Target, redox-active disulfide protein 2 from Halobacteria: MKITVYADCRKCARLKETTEAVVEELGVDADVTEESDMTKLAEKGVMSPPGLEIDGEIVHNGTTPPADHIESILTDHAES

Starting antibody Fv, with heavy (H:) and light (L:) chains each numbered sequentially: VH: QVQLVQSGAEVKKPGASVKVSCKASGYDFTGYFLHWVRQAPGQGLEWMGYILPQFDIRKYNEKFRGKATMTSDTSASTAYMELSSLRSDDTAVYYCARWDLFSPSMDYWGQGTTVTVSS VL: DIVMTQSPSTLSASVGDRVTITCKASQDIDDRLAWYQQKPGKAPKLLISDADTLQSGVPSRFSGSGSGTEFTLTISSLQPDDFATYFCQQKINGRITFGQGTKLEIK

Computed backbone of the complex, before any changes:
Amino acid sequence: MKITVYADCRKCARLKETTEAVVEELGVDADVTEESDMTKLAEKGVMSPPGLEIDGEIVHNGTTPPADHIESILTDHAES
Amino acid sequence: QVQLVQSGAEVKKPGASVKVSCKASGYDFTGYFLHWVRQAPGQGLEWMGYILPQFDIRKYNEKFRGKATMTSDTSASTAYMELSSLRSDDTAVYYCARWDLFSPSMDYWGQGTTVTVSS
Amino acid sequence: DIVMTQSPSTLSASVGDRVTITCKASQDIDDRLAWYQQKPGKAPKLLISDADTLQSGVPSRFSGSGSGTEFTLTISSLQPDDFATYFCQQKINGRITFGQGTKLEIK
């Protein structure tokens, strides 16, 4: 599972940190990286960072979700 | 200095078309979303859609699909919006506005283009 | 679509007054709200992004607060230049909606 975090914005802090903590808690085998070039998020048609991408698909954007929401996102992705 | 300069006022008859331009300067035009917003006389602001010139990405408010066509010329740092089959209720001021991804908002606006549709 | 409802629609006030304009969202938008000022015949001007972040060059008498569904714009001591129409704007889910506007008039 490849997770990319787009969080180079004024109020985007903590998305990578929270995502890494949830990955560790769930024991999911995931590679979490941060993309600092926000034009790559814009290329995917997303105009409101932060962005959370799993295996090439944007699964969340516009807010920094709480840890339990990230847990649900990761769980739902793993079941599909 | 960031600047968006729009084309001049237009008076059109019903059934005609109009193409509004928005010329950008002072920033990398292709790397920013550019929004179109209209304001009918005495009314509020209504979002019409956006374009991202670098990747030719466009999204329309469904209300304006088939009415508005948004394009750009990256070599001229200019965005265009064409309105087709004009009706009297298309009378409004049309604005372009730059979207800032760092602090998401419309941080710079064009001066507006008044389009008047009358018989 | 997320409906943004502003109150009041019109507000009469005097120079020096403290005024508050409210914006209510039909669903939780976190802090993803911007405030704009528009004077007659002019384009809107960005005042505040992300509910509480002042745009560079905006006077410190302007402030914003709120999260979730309720937001306020406050002018701590009204100046003559502040008589204008104010719009809130949300940007969740890649769609943009504006409040209907609040006209701030001289009393």

All structures and effects on binding below are a computational model's plausible guesses, not measurements.

## Design 1

Would I regret ordering H:leucine 52 to isoleucine, L:aspartate 50 to phenylalanine and L:aspartate 52 to glycine?

Prediction: Probably; binding gets far worse. H:Leu52 originally touches target Ala42, and both aspartates engage target Lys11. The variant has no reliable modelled placement, so lost charge pairing is only a possible cause. The start remains the working design.

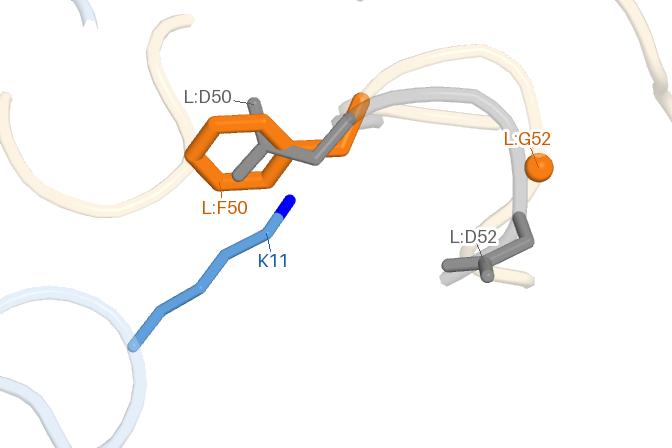
L:Aspartate 50 to phenylalanine and L:aspartate 52 to glycine near target Lys11, with old side chains gray, new ones orange and target residues blue. Throughout, dashed lines are the polar contacts of just the one model drawn; only those that persist from model to model count as bonds in the text.

## Design 2

Do H:phenylalanine 55 to tyrosine, H:leucine 101 to isoleucine and H:proline 104 to leucine make a better binder?

Prediction: No, a far worse one. The original residues rest against target Glu43, Met47 and Pro49, respectively. The new complex is too uncertain to show which substitution hurts.

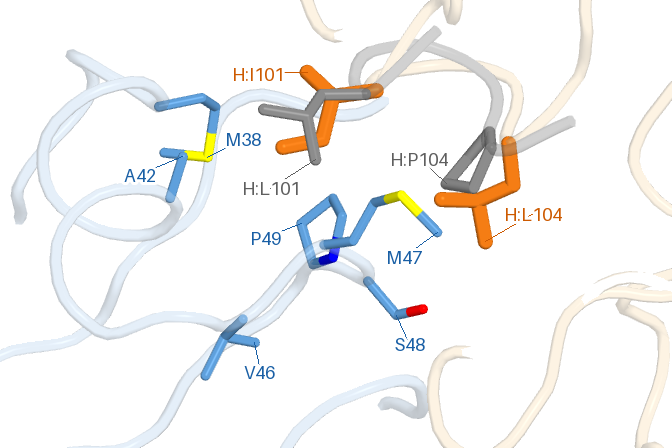
H:Leucine 101 to isoleucine and H:proline 104 to leucine near target Met47 and Pro49.

## Design 3

What does L:arginine 32 to glutamine do to affinity?

Prediction: It raises it. Glutamine keeps the hydrogen bond to the target's Gly62 backbone and adds contact with Thr63. A shorter, neutral side chain may fit better here, near the target's positive Lys11. This becomes the working design.

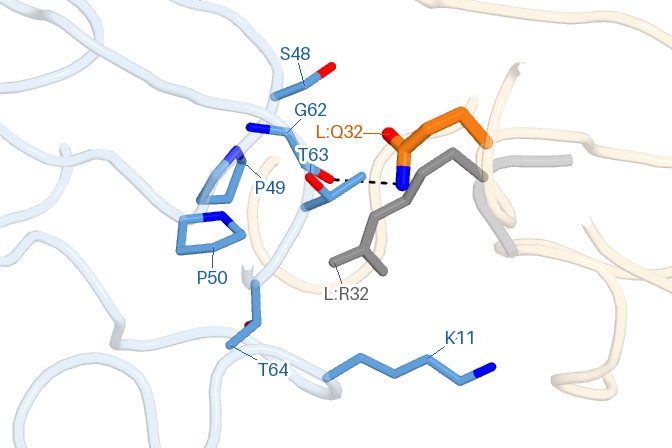
L:Arginine 32 to glutamine near target Lys11, Gly62 and Thr63.

## Design 4

Is the interaction reinforced by H:leucine 101 to phenylalanine, H:phenylalanine 102 to tyrosine and L:aspartate 30 to histidine?

Prediction: Yes, likely reinforced. Where leucine touches only target Met47, H:Phe101 also reaches Met38, Leu41, Ala42, Ser48 and Pro49. H:Tyr102 keeps target Cys9 and trades Arg10 for Pro49, while L:His30 still meets target Thr63. Filling a largely hydrophobic pocket plausibly helps, though no substitution is tested alone. All three carry forward.

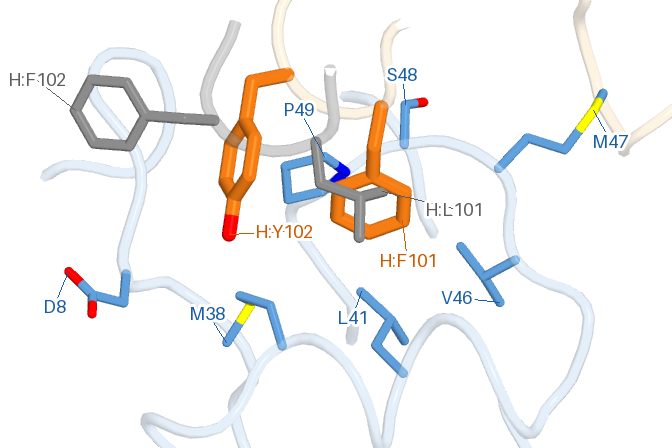
H:Leucine 101 to phenylalanine and H:phenylalanine 102 to tyrosine near target Met38, Met47 and Pro49.

## Design 5

Do H:histidine 35 to glutamate, H:phenylalanine 101 to glutamine and H:tyrosine 102 to isoleucine push affinity up or down?

Prediction: Sharply down. No dependable complex emerges. H:His35 and H:Phe101 both touch target Met47 in the working design, and its nonpolar side chain may be poorly served by a carboxylate and an amide.

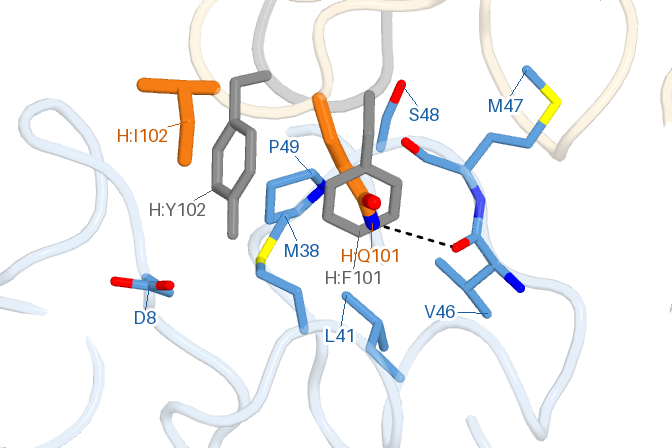
H:Phenylalanine 101 to glutamine and H:tyrosine 102 to isoleucine near target Met38, Met47 and Pro49.

## Design 6

How does a variant with H:tryptophan 99 to phenylalanine, H:tyrosine 102 to lysine and L:threonine 53 to glutamine stack up against the working design?

Prediction: Far behind it. H:Trp99 hydrogen-bonds to the target's Met47 backbone, and phenylalanine lacks the ring NH for that job. This may contribute, but the variant's contacts cannot be reliably modelled.

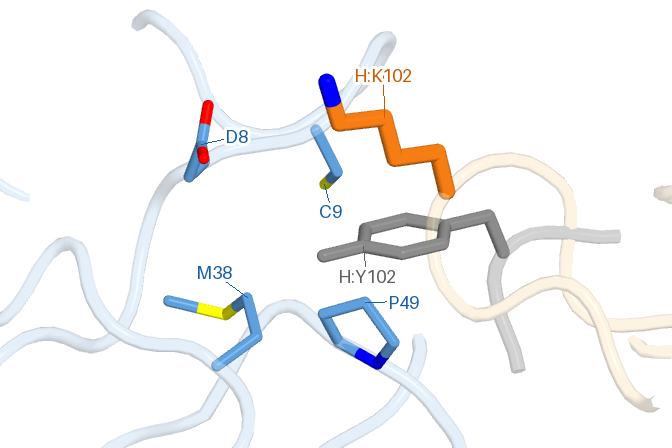
H:Tyrosine 102 to lysine near target Asp8, Cys9 and Pro49.

## Design 7

Would I regret ordering H:phenylalanine 101 to methionine, H:tyrosine 102 to lysine and L:glutamine 32 to glycine?

Prediction: Probably; binding gets much weaker. H:Met101 keeps most pocket contacts but loses target Ser48, and L:Gly32 gives up target Gly62 and Thr63. H:Lys102 leaves target Pro49 and gains a salt bridge to Asp8 and a backbone hydrogen bond with Arg10, apparently too little to compensate.

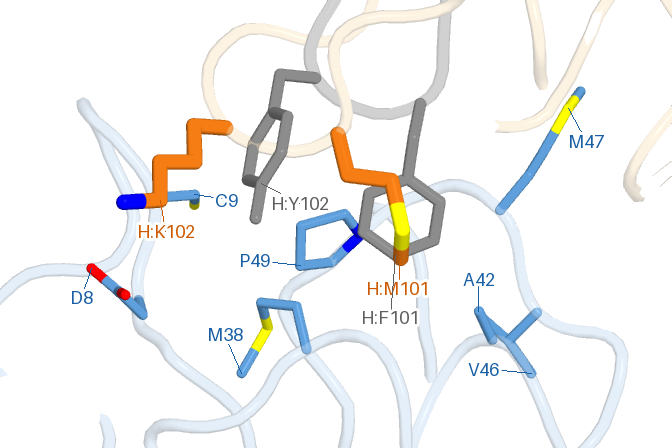
H:Phenylalanine 101 to methionine and H:tyrosine 102 to lysine near target Asp8, Met38 and Met47.

## Design 8

Do H:leucine 52 to aspartate, H:phenylalanine 101 to methionine and L:glutamine 32 to arginine make a better binder?

Prediction: No, a much poorer one. The variant cannot be placed with confidence. Possible costs include a charge beside target Ala42, loss of the pocket's aromatic ring and reversal of design 3.

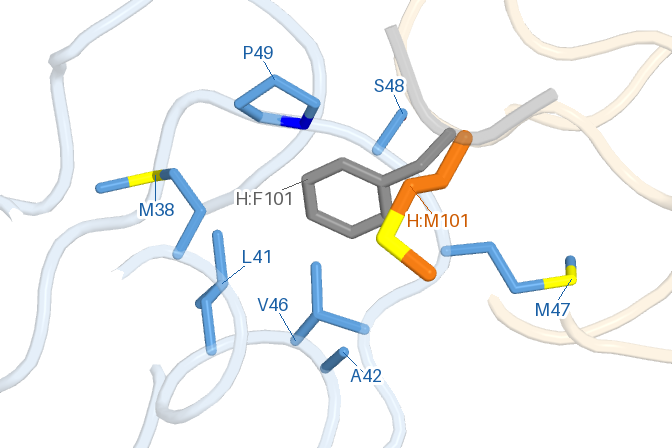
H:Phenylalanine 101 to methionine, overlaid on the working design's pose, near target Met38 and Met47.

## Design 9

What do H:tyrosine 50 to threonine, H:phenylalanine 55 to lysine and L:threonine 53 to aspartate do to affinity?

Prediction: They lower it. The smaller H:Thr50 loses a hydrogen bond to the target's Gly45 backbone and only grazes Met47. H:Lys55 still meets target Glu43, without a salt bridge. L:Asp53 gains salt bridges to target Arg10 and Lys11, so the heavy-chain changes may outweigh a useful charge.

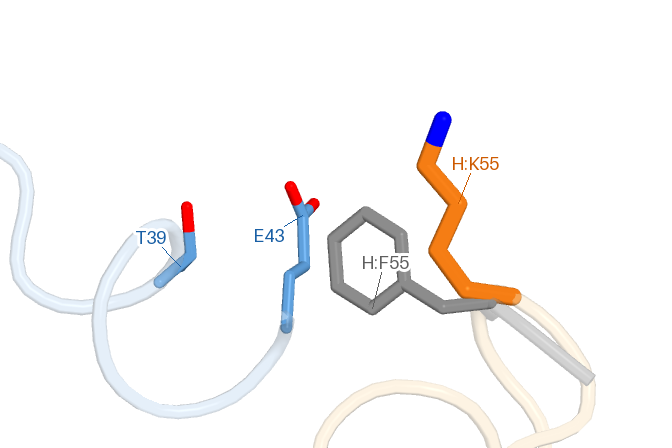
H:Phenylalanine 55 to lysine near target Thr39 and Glu43.

## Design 10

Is the interaction reinforced by H:phenylalanine 101 to tyrosine, H:tyrosine 102 to isoleucine and L:aspartate 50 to glutamine?

Prediction: No, likely badly undermined. H:Tyr101 hydrogen-bonds to the target's Val46 backbone but loses Leu41 and Ser48, suggesting that the hydroxyl shifts the ring. H:Ile102 only brushes target Asp8, and L:Gln50 replaces a salt bridge to target Lys11 with hydrogen bonds. Their effects cannot be separated.

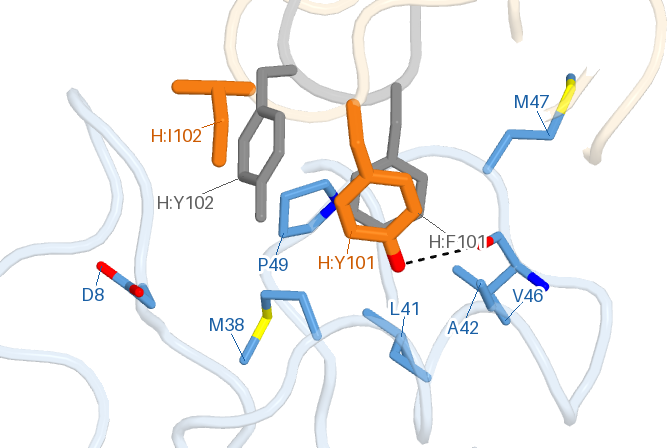
H:Phenylalanine 101 to tyrosine and H:tyrosine 102 to isoleucine near target Asp8, Leu41 and Val46.

## Design 11

Do H:phenylalanine 33 to valine, H:phenylalanine 101 to methionine and H:tyrosine 102 to isoleucine push affinity up or down?

Prediction: Far down. H:Val33 keeps target Met47 but loses Ala42 and Val46, and neither H:Met101 nor H:Ile102 reaches target Pro49. Removing these rings probably loosens the core, despite new contacts with target Thr39 and Lys40.

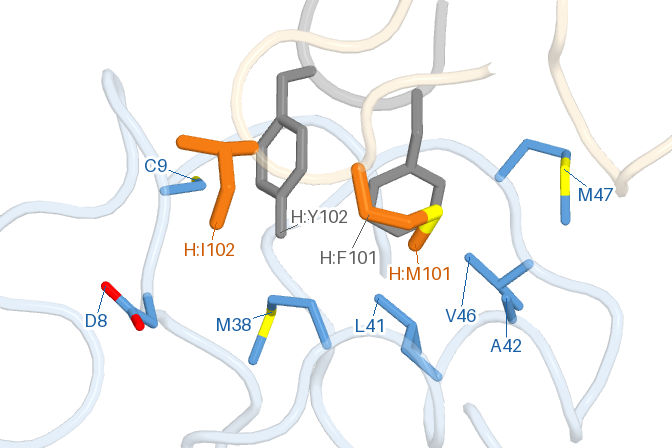
H:Phenylalanine 101 to methionine and H:tyrosine 102 to isoleucine near target Cys9, Met38 and Met47.

## Design 12

How does a variant with H:phenylalanine 101 to isoleucine, L:histidine 30 to aspartate and L:glutamine 32 to arginine compare with the working design?

Prediction: It falls far behind. H:Ile101 loses target Leu41, Ser48 and Pro49, perhaps because a short, branched side chain cannot span the pocket. Both restored light-chain residues only skim the target, and the hydrogen bond to its Gly62 disappears.

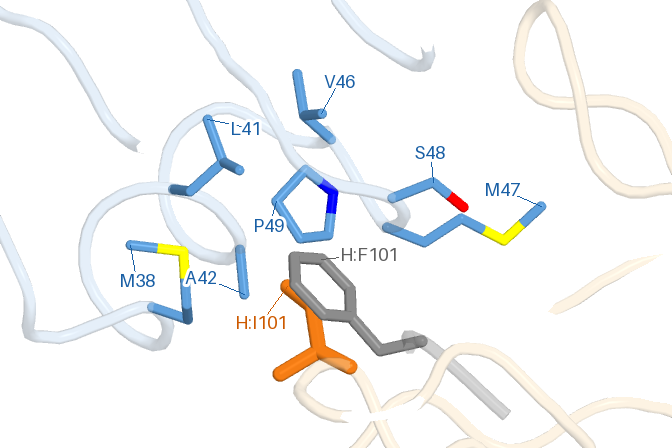
H:Phenylalanine 101 to isoleucine near target Leu41, Met47 and Pro49.

## Design 13

Is H:phenylalanine 101 to serine something I'd regret ordering?

Prediction: Probably; binding drops steeply. Serine hydrogen-bonds to the target's Met47 backbone but gives up all the ring's packing. This lone substitution shows that the position matters, and suggests that a polar bond cannot replace hydrophobic bulk here.

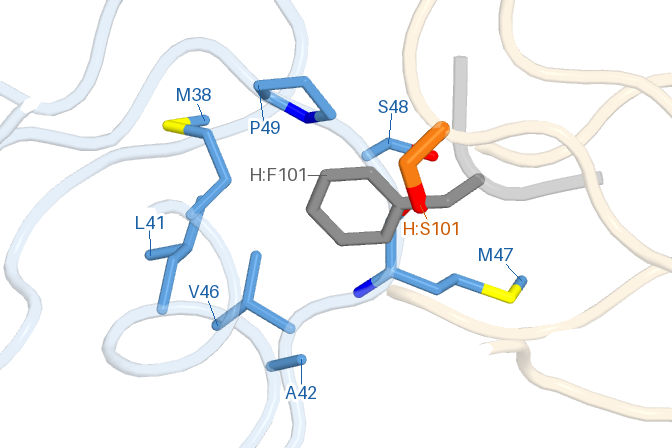
H:Phenylalanine 101 to serine near target Met38, Leu41 and Met47.

## Design 14

Do H:leucine 52 to histidine, L:aspartate 50 to serine and L:threonine 53 to aspartate make a better binder?

Prediction: Yes, a better one. L:Asp53 takes over the salt bridge to target Lys11 that L:Ser50 gives up. H:His52 hardly reaches target Ala42, which H:Phe55 now touches. The charge may be better placed, though these exchanges do not clearly explain the gain. All three join the working design.

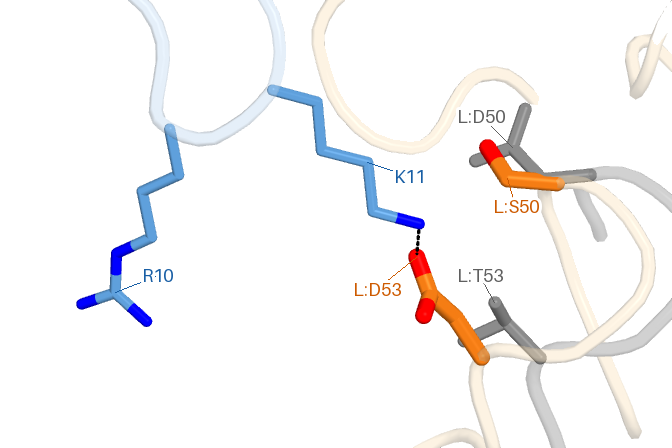
L:Aspartate 50 to serine and L:threonine 53 to aspartate near target Arg10 and Lys11.

## Design 15

What does H:phenylalanine 55 to arginine do to affinity?

Prediction: It lowers it greatly. Arginine loses target Ala42 and lies against Glu43 without forming a salt bridge. This part of the target's helix seems to favor a nonpolar ring over an opposite charge.

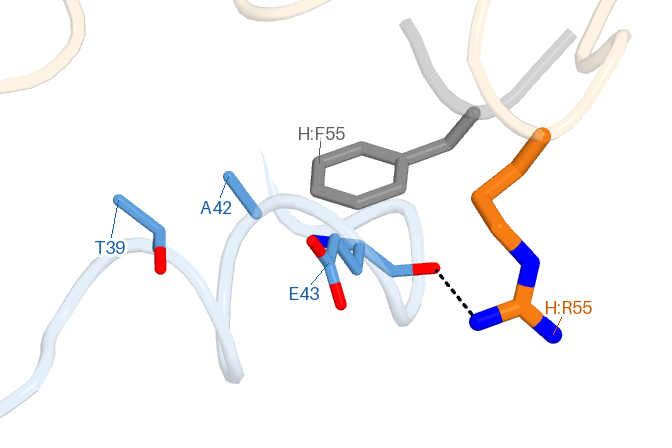
H:Phenylalanine 55 to arginine near target Thr39, Ala42 and Glu43.

## Design 16

Is the interaction reinforced by H:tryptophan 99 to valine?

Prediction: No, likely severely undermined. Tryptophan both presses against target Met47 and hydrogen-bonds to its backbone. Valine is much smaller and has no side-chain donor, a likely explanation, although no trustworthy complex is available to check it.

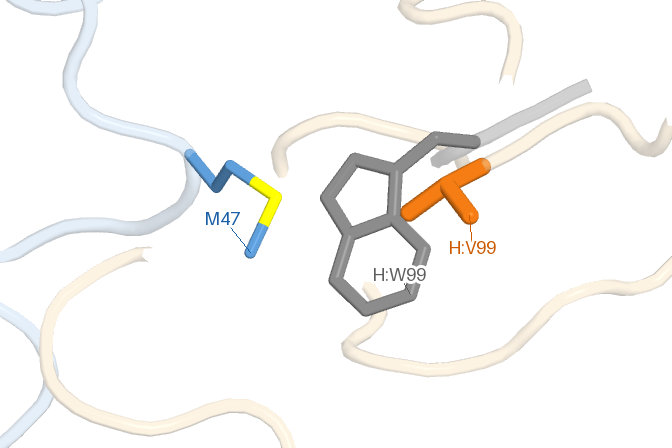
H:Tryptophan 99 to valine near target Met47.

## Design 17

Do H:tryptophan 99 to valine, H:proline 104 to leucine and L:aspartate 53 to glutamine push affinity up or down?

Prediction: Steeply down. The replaced residues hold target Met47, Ser48 and Lys11, respectively, and the new arrangement is uncertain. The valine is already damaging alone, so the other substitutions cannot be judged.

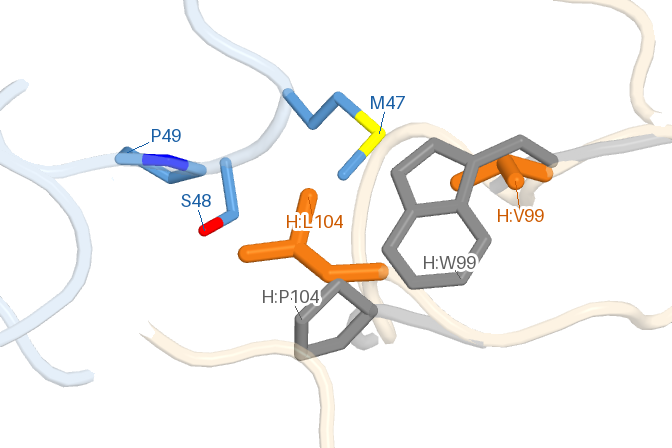
H:Proline 104 to leucine and H:tryptophan 99 to valine, overlaid on the working design's pose, near target Met47, Ser48 and Pro49.

## What the predictions favor

Design 14, which includes the substitutions from designs 3 and 4, is the best overall. It has a confidently modelled interface and is predicted to bind far better than the start.

Its sequence: VH: QVQLVQSGAEVKKPGASVKVSCKASGYDFTGYFLHWVRQAPGQGLEWMGYIHPQFDIRKYNEKFRGKATMTSDTSASTAYMELSSLRSDDTAVYYCARWDFYSPSMDYWGQGTTVTVSS VL: DIVMTQSPSTLSASVGDRVTITCKASQDIHDQLAWYQQKPGKAPKLLISSADDLQSGVPSRFSGSGSGTEFTLTISSLQPDDFATYFCQQKINGRITFGQGTKLEIK

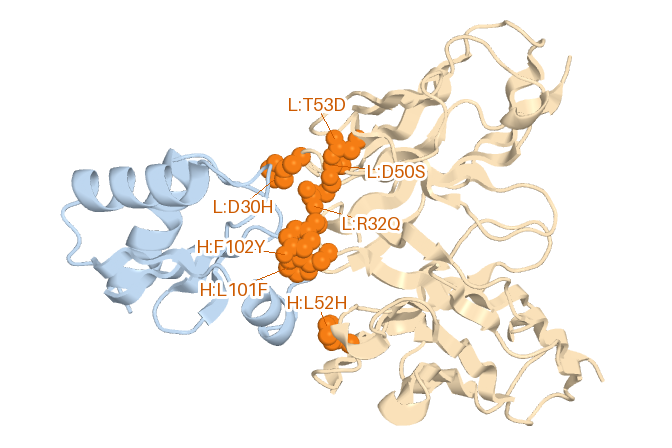
The whole final complex, with the target pale blue, the binder pale orange and side chains that differ from the start as orange spheres.

The predictions favor an aromatic enclosure around target Met47 and the neighboring helix. Single substitutions support H:Phe101 in the hydrophobic pocket, H:Trp99 with its hydrogen bond to the target backbone, and H:Phe55 against target Ala42 and Glu43. The rings of H:Phe33, H:Tyr50 and H:Tyr102 also look worth keeping, though that evidence comes from combined substitutions.

On the light chain, they favor neutral L:Gln32 over arginine beside target Gly62 and Thr63. Acidic side chains, here L:Asp52 and L:Asp53, appear to suit target Lys11.

They argue against shrinking the core rings or replacing them with polar or charged groups. In these designs, new hydrogen bonds and salt bridges do not rescue predicted binding once that packing is lost.